Nanobody design against a YaaR family protein from Oceanobacillus

Target, the YaaR family protein: MKISSDIAAPRDGNLQRSPQSNSVSSFQNLVHSQSEQLKTQEFTQMVKQIAEQGNKLSRYRSFRELVKFKRMVKGFLEKATSEGYLLEKKHSFGMQGSRQLSTIKVIDEKIAQLAENVMDEEKKTLDILGLIGEIKGLLVNMYT

Starting nanobody, numbered sequentially along the chain: EVQLVESGGGLVQAGGSLRLSCVASGIIPTNALLAWYRQPPGNERDWVATIRNGRTYYADSVKGRFTVSRDNAKNTLYLQMNSLEPEDTATYYCWDLQNDIWGQGTLVTVSS

In silico complex, binder last:
Amino acid sequence: MKISSDIAAPRDGNLQRSPQSNSVSSFQNLVHSQSEQLKTQEFTQMVKQIAEQGNKLSRYRSFRELVKFKRMVKGFLEKATSEGYLLEKKHSFGMQGSRQLSTIKVIDEKIAQLAENVMDEEKKTLDILGLIGEIKGLLVNMYT
Amino acid sequence: EVQLVESGGGLVQAGGSLRLSCVASGIIPTNALLAWYRQPPGNERDWVATIRNGRTYYADSVKGRFTVSRDNAKNTLYLQMNSLEPEDTATYYCWDLQNDIWGQGTLVTVSS
Repeated sequence: MKISSDIAAPRDGNLQRSPQSNSVSSFQNLVHSQSEQLKTQEFTQMVKQIAEQGNKLSRYRSFRELVKFKRMVKGFLEKATSEGYLLEKKHSFGMQGSRQLSTIKVIDEKIAQLAENVMDEEKKTLDILGLIGEIKGLLVNMYT
Repeated sequence: EVQLVESGGGLVQAGGSLRLSCVASGIIPTNALLAWYRQPPGNERDWVATIRNGRTYYADSVKGRFTVSRDNAKNTLYLQMNSLEPEDTATYYCWDLQNDIWGQGTLVTVSS
């Protein structure tokens, strides 16, 4: 498989060298903040790879590049939902899940439109790049 | 849970015709993108034809000879193949883009 995420969170030992006054609360905040930064970096790198694959798709307009693009987007969506990242937003209980489902449905529809346009000789590279940009924006909105 | 099953393949002489069917076991939305692909012996799968919302698209190698269609009431995708050539010999697969589901394939052999 040429398409795979190679981003892994490294584990380093020996993170504690300072004295332990008030450090339990500070350590918990630091660990949580670092965990969120690592998750954001992973999603950002995935979106960058998806955009690069989208550029290849717009240039070659082949089934191979389309399938790669679709699988990368689906992999993003699976990782985001399986890690609970989409559910970590705390502002609208219940409504958050409904928005996430709606966004996933919109992304699925745009992937179908993208595939159709790639196969349509009358659609231009700009039309294809436009749809790729819309998909990218929706993915970025899911984790920012 | 949706499964796709192809049928209608077989041995046919060059210049002949075949009609392939792909029956879905579950509900496929009317706006789904459905496609036919083929895998010639020893080669990768190649796109053949696509249908979505009544719009159809064809690979250059099959334009004018093949027709894709969909019967929503029967939950079935069809591929009418006319003027078959030995180069059309392949295992033919149907594909549902949104569910990322392939059928098991049906073999078409075109003899000269």

All structures and outcomes here are computed predictions, with no affinity measurements behind them.

1. The first candidate is R52K+Y57S, in CDR2. Binder R52 forms salt bridges with target E109 and E116, while Y57 hydrogen-bonds to target E116 and lies against M119 and D120. In silico, the pair badly underperforms the start, which remains the working design. No reliable binding pose emerges. Shortening both side chains may remove too much of the grip on this acidic patch.

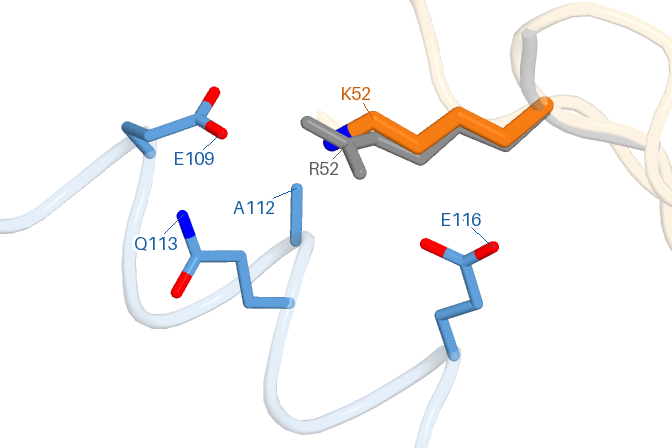
R52K overlaid on the earlier pose near target E109 and E116, with the old side chain gray, the new one orange and target residues blue. Dashes in these pictures mark polar contacts in a single prediction; some don't hold up in repeat predictions, and the text doesn't count them.

2. Q98K changes a CDR3 glutamine that only grazes target K74, D108 and A112. This candidate outperforms the start in silico and becomes the working design. The lysine merely brushes target K70 and D108, so direct contacts do not explain the gain, though attraction to D108 may contribute.

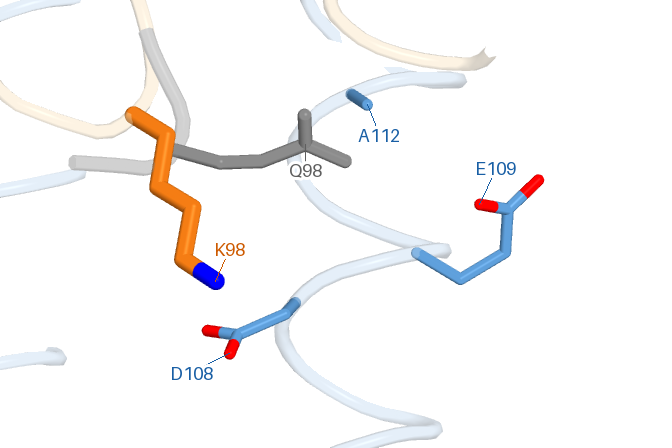
Q98K beside target D108, E109 and A112.

3. D100N neutralizes a CDR3 aspartate that forms a salt bridge with target R71. It underperforms the working design in silico and is dropped. The asparagine loses the bridge and only skims target K70. Since the two side chains are nearly the same size, the missing charge is the likely cause.

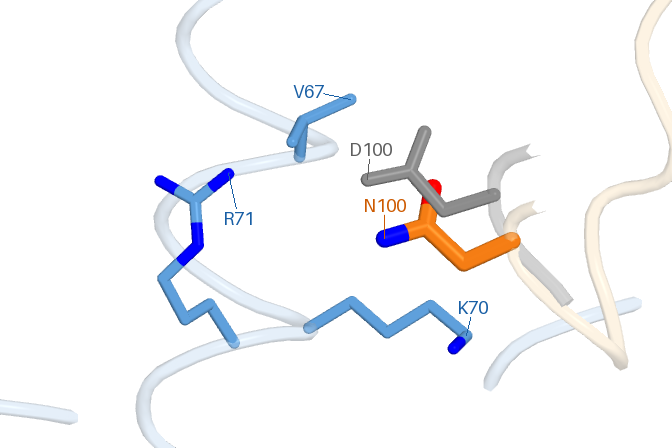
D100N with target V67, K70 and R71.

4. Next is L97F+D100E. Binder L97 rests against target K70, A112 and A115, with a backbone hydrogen bond to K70, and D100 pairs with target R71. The combination outperforms the working design in silico, and both substitutions are kept. F97 retains the hydrogen bond and contacts target L66, K70, I111 and A115, while E100 bridges to both K70 and R71. Fuller hydrophobic packing, the acid's longer reach or both could be responsible.

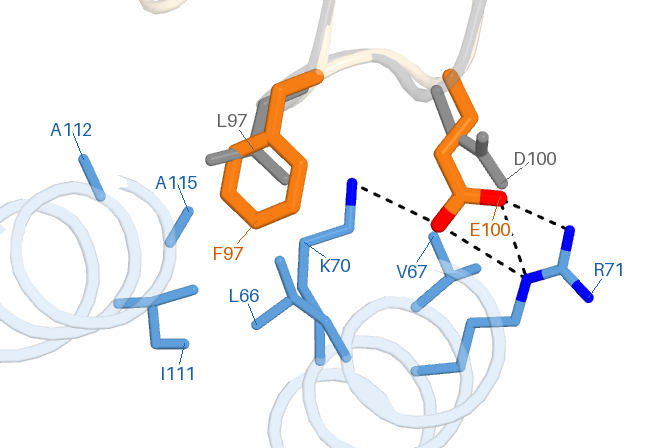
L97F+D100E among target L66, K70, R71, I111 and A115.

5. A32G+E100S alters a CDR1 alanine with no persistent target contact and the glutamate paired with target K70 and R71. In silico it underperforms, so the working design stands. G32 makes no lasting contact either, and S100 offers a hydrogen bond to target K70 in place of the salt bridges. Lost charge is again plausible, although glycine may also loosen CDR1.

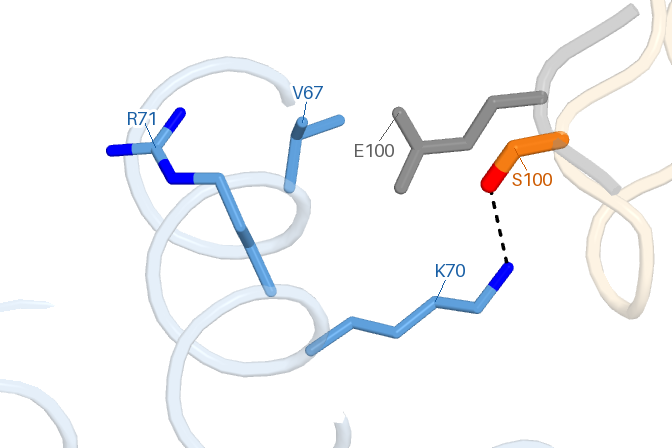
E100S next to target V67, K70 and R71.

6. R52K now comes alone, replacing the arginine that bridges target E109 and E116 and leans on A112. It underperforms the working design in silico by a wide margin. The lysine holds on to E116 but loses E109 and A112. Charge is unchanged, which suggests that the site needs arginine's reach and broad guanidinium group.

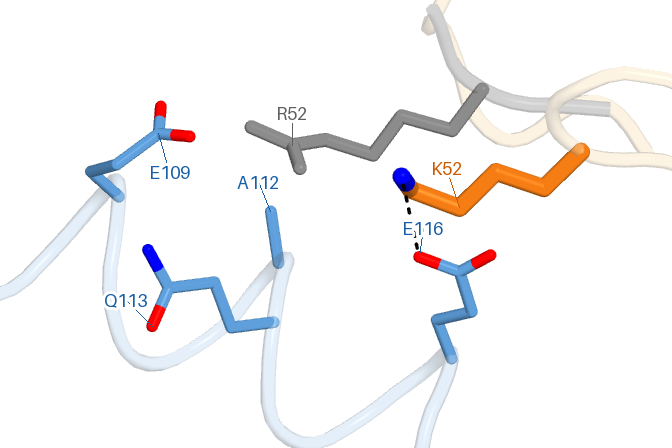
R52K facing target E109, A112 and E116.

7. R52N+E100D shortens both the binder's link to target E109 and E116 and its link to target K70 and R71. The candidate heavily underperforms in silico and is discarded. Neither new residue makes more than glancing contact, and the pose shifts: binder L33 moves from target A115 to F63, binder R55 trades E116 for D120, and binder W47 leaves M119. The lost salt bridges probably help set the nanobody's orientation.

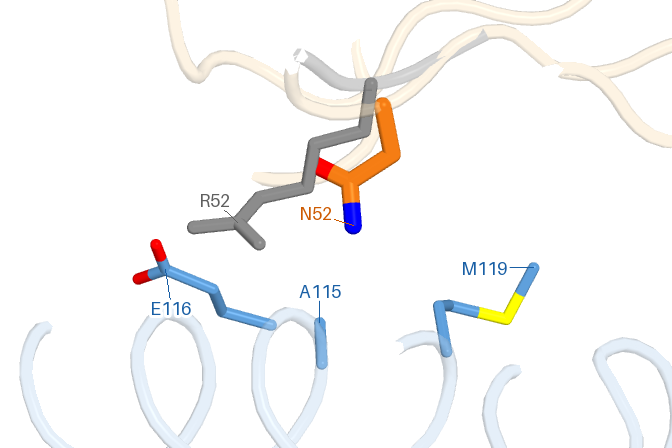
R52N near target A115, E116 and M119, with the old binder overlaid on the new pose.

8. Y57R+K98D replaces the tyrosine lying on target E116, M119 and D120, and a lysine whose backbone now hydrogen-bonds to target K70. In silico, the result greatly underperforms the working design. R57 gains salt bridges to target E116 and D120 but gives up M119, and binder K63 loses its bridge to target E121. D98 keeps the backbone bond. Lost packing on M119, or an acid placed near target D108, may outweigh the new charge pairs.

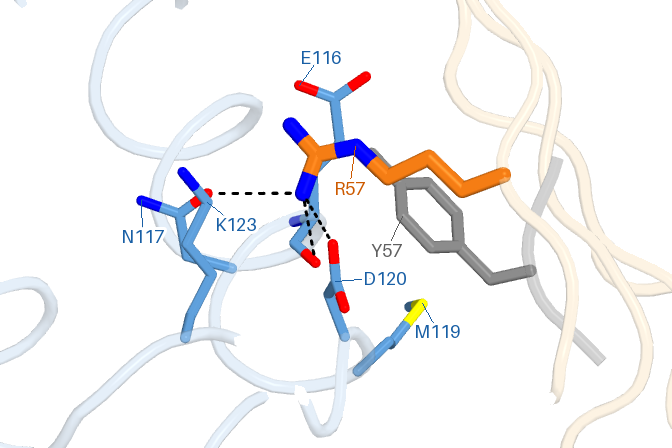
Y57R with target E116, N117, M119 and D120.

9. R52H puts histidine in place of the arginine spanning target E109 and E116. This substitution underperforms severely in silico and is not kept. The complex cannot be modelled with confidence. Histidine is shorter and mostly neutral, so it presumably cannot engage these acids as arginine does.

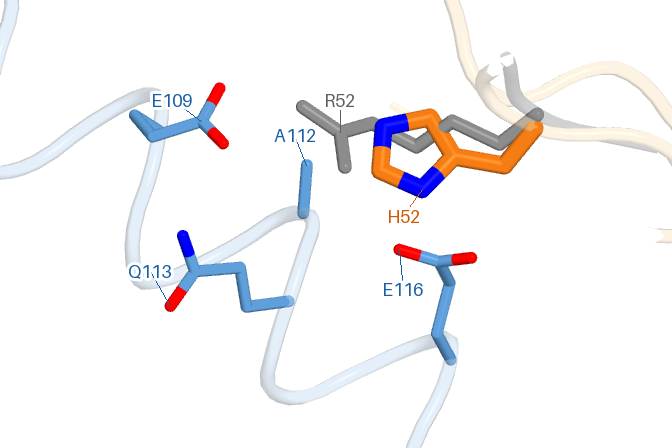
R52H superimposed on the earlier pose, near target E109, A112 and E116.

10. F97M+K98Y changes neighbors in CDR3. F97 sits against target L66, K70, I111 and A115, and both residues make backbone hydrogen bonds to K70. The pair underperforms the working design in silico, and the gap is large. M97 picks up target A112 but loses L66 and its hydrogen bond, while the backbone bond at Y98 moves to target K74. The loop may be less well seated, though either substitution could be the cause.

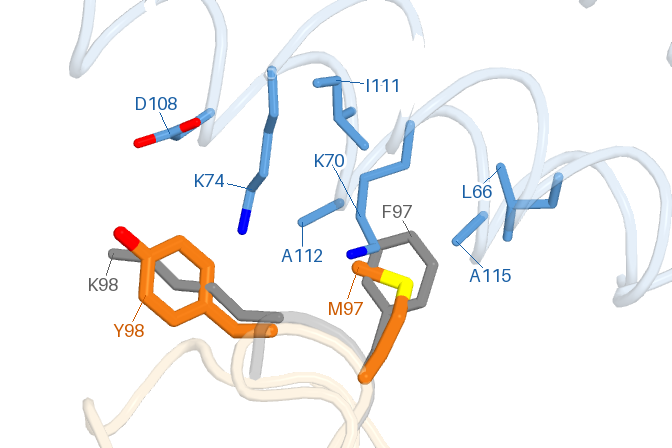
F97M+K98Y among target L66, K70, K74, I111 and A115.

11. P29S+K98F swaps a CDR1 proline that has no stable target contact and the lysine bonded through its backbone to target K70. The candidate underperforms in silico, leaving the working design in place. F98 lies against target K70, D108, I111 and A112. Elsewhere, binder E44 gains a salt bridge to target R64, and binder Y57 loses its hydrogen bond to target E116. These mixed changes give no clear explanation, and the proline may matter for loop shape.

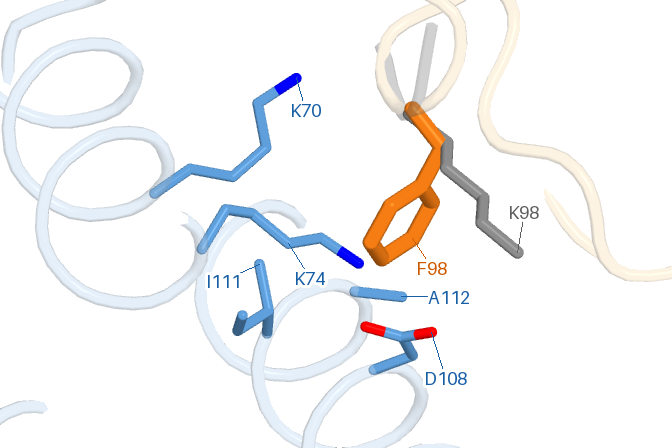
K98F beside target K70, D108, I111 and A112.

12. F97R puts a charge where the phenyl ring meets target L66, K70, I111 and A115. In silico it drastically underperforms the working design. There is no trustworthy pose to inspect, but arginine is probably a poor match for a largely hydrophobic patch bordered by a lysine.

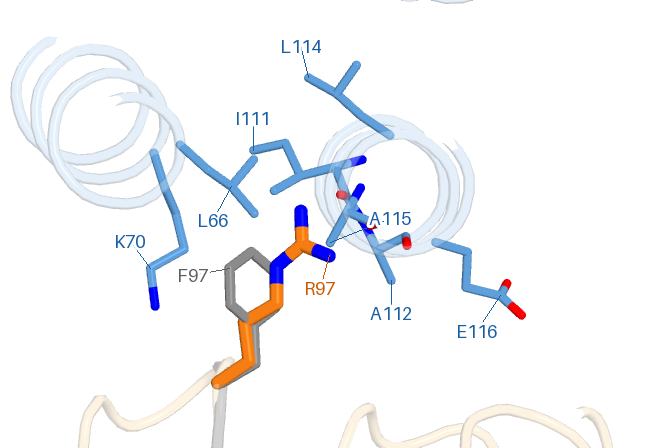
F97R placed on the earlier pose, with target L66, K70, I111 and A115.

13. In L33H+T50S, both original residues touch target M119, and binder L33 also touches target A115. This candidate underperforms sharply in silico and is set aside. No dependable pose is found. Histidine adds polarity and serine removes a methyl group, so either could weaken the nonpolar cover around the target methionine.

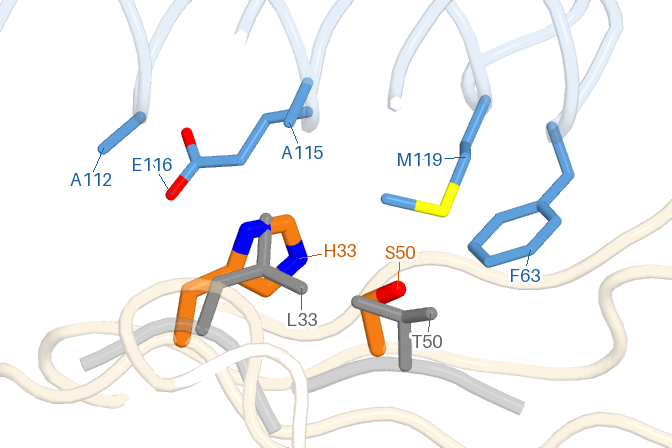
L33H+T50S near target F63, A115 and M119.

14. N31G+E100Q changes a CDR1 asparagine that grazes target E109 and the glutamate bridging target K70 and R71. Against the working design, it strongly underperforms in silico. G31 has no consistent contact, and Q100 only brushes target V67, K70 and R71. This fits the other neutral replacements at binder position 100, though the glycine may add to the loss.

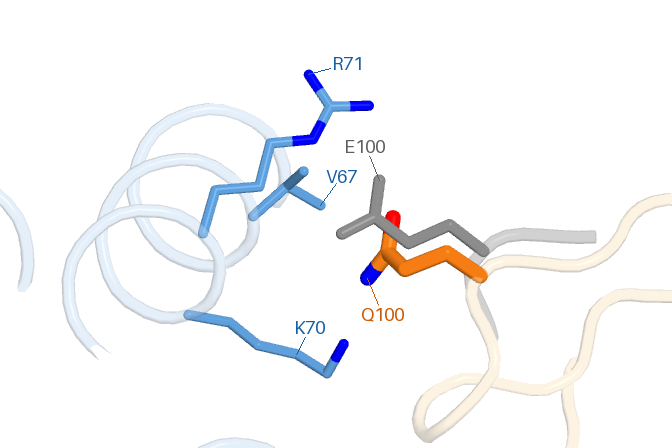
E100Q alongside target V67, K70 and R71.

15. N31Y+Y57F enlarges the asparagine near target E109 and removes the hydroxyl from the tyrosine that hydrogen-bonds to target E116. The pair outperforms the working design in silico and replaces it. Y31 lies against target D108 and E109, while F57 keeps the packing on E116, M119 and D120 without the hydrogen bond. Binder R52 exchanges its E109 bridge for a hydrogen bond to target Q113, and target E121 loses both its bridge to binder K63 and its unfavorable closeness to binder D60. The added CDR1 packing may drive the gain, but neither substitution is tested alone.

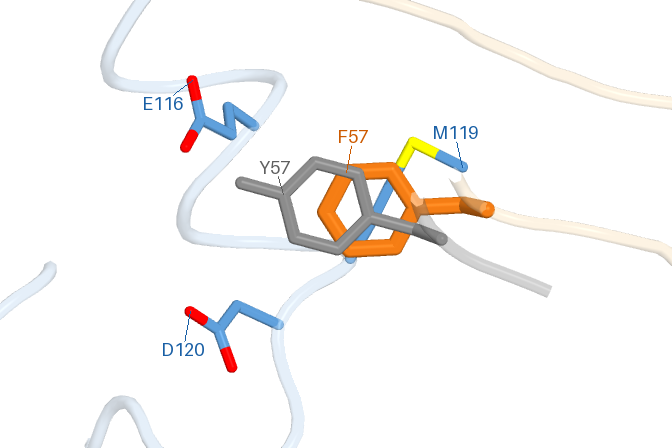
Y57F against target E116, M119 and D120.

16. W95L+K98V replaces a tryptophan resting on target F63 and a lysine that now has a salt bridge to target D108 as well as its backbone bond to K70. In silico this candidate outperforms the working design, and both substitutions are carried forward. L95 has no regular target contact, but V98 fits against target K74, D108, I111 and A112. Binder F97 trades target I111 for F63, and binder L33 gains target A112 and E116. This repacking may more than repay the lost contacts.

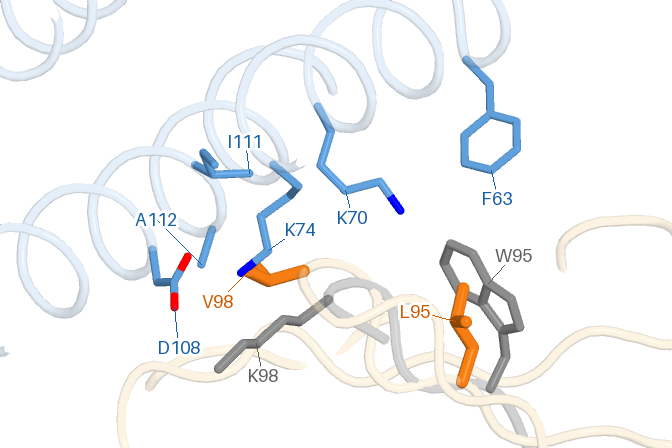
W95L+K98V with target F63, K74, D108, I111 and A112.

The best design overall is candidate 16, which differs from the start by N31Y+Y57F+W95L+L97F+Q98V+D100E. It far outperforms the start in silico, and its interface is predicted with confidence.

Final sequence: EVQLVESGGGLVQAGGSLRLSCVASGIIPTYALLAWYRQPPGNERDWVATIRNGRTFYADSVKGRFTVSRDNAKNTLYLQMNSLEPEDTATYYCLDFVNEIWGQGTLVTVSS

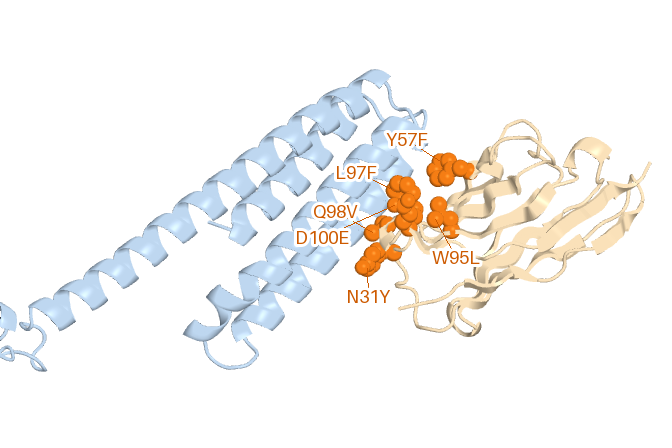
The whole final complex, with the target pale blue, the binder pale orange and side chains that differ from the start as orange spheres.

For this target, the predictions favor hydrophobic packing flanked by matched charges. The clearest preferences are arginine at binder position 52, facing target E116, and an acid at position 100, where glutamate reaches target K70 and R71. Binder R55 adds salt bridges to target E116 and D120, though it is never varied.

For packing, the models favor phenylalanine at binder position 97, against target F63, L66 and A115, with binder L33, W47, T50 and an aromatic ring at 57 covering the surface around target A115 and M119. Tyrosine at 31, leucine at 95 and a compact valine at 98 also belong to the favored design, but their support comes only from paired substitutions.

The predictions argue against replacing R52, even with lysine, neutralizing position 100 or putting arginine at 97. Less directly, they also disfavor more polar residues around target M119, and an acid or a bulky aromatic at binder position 98.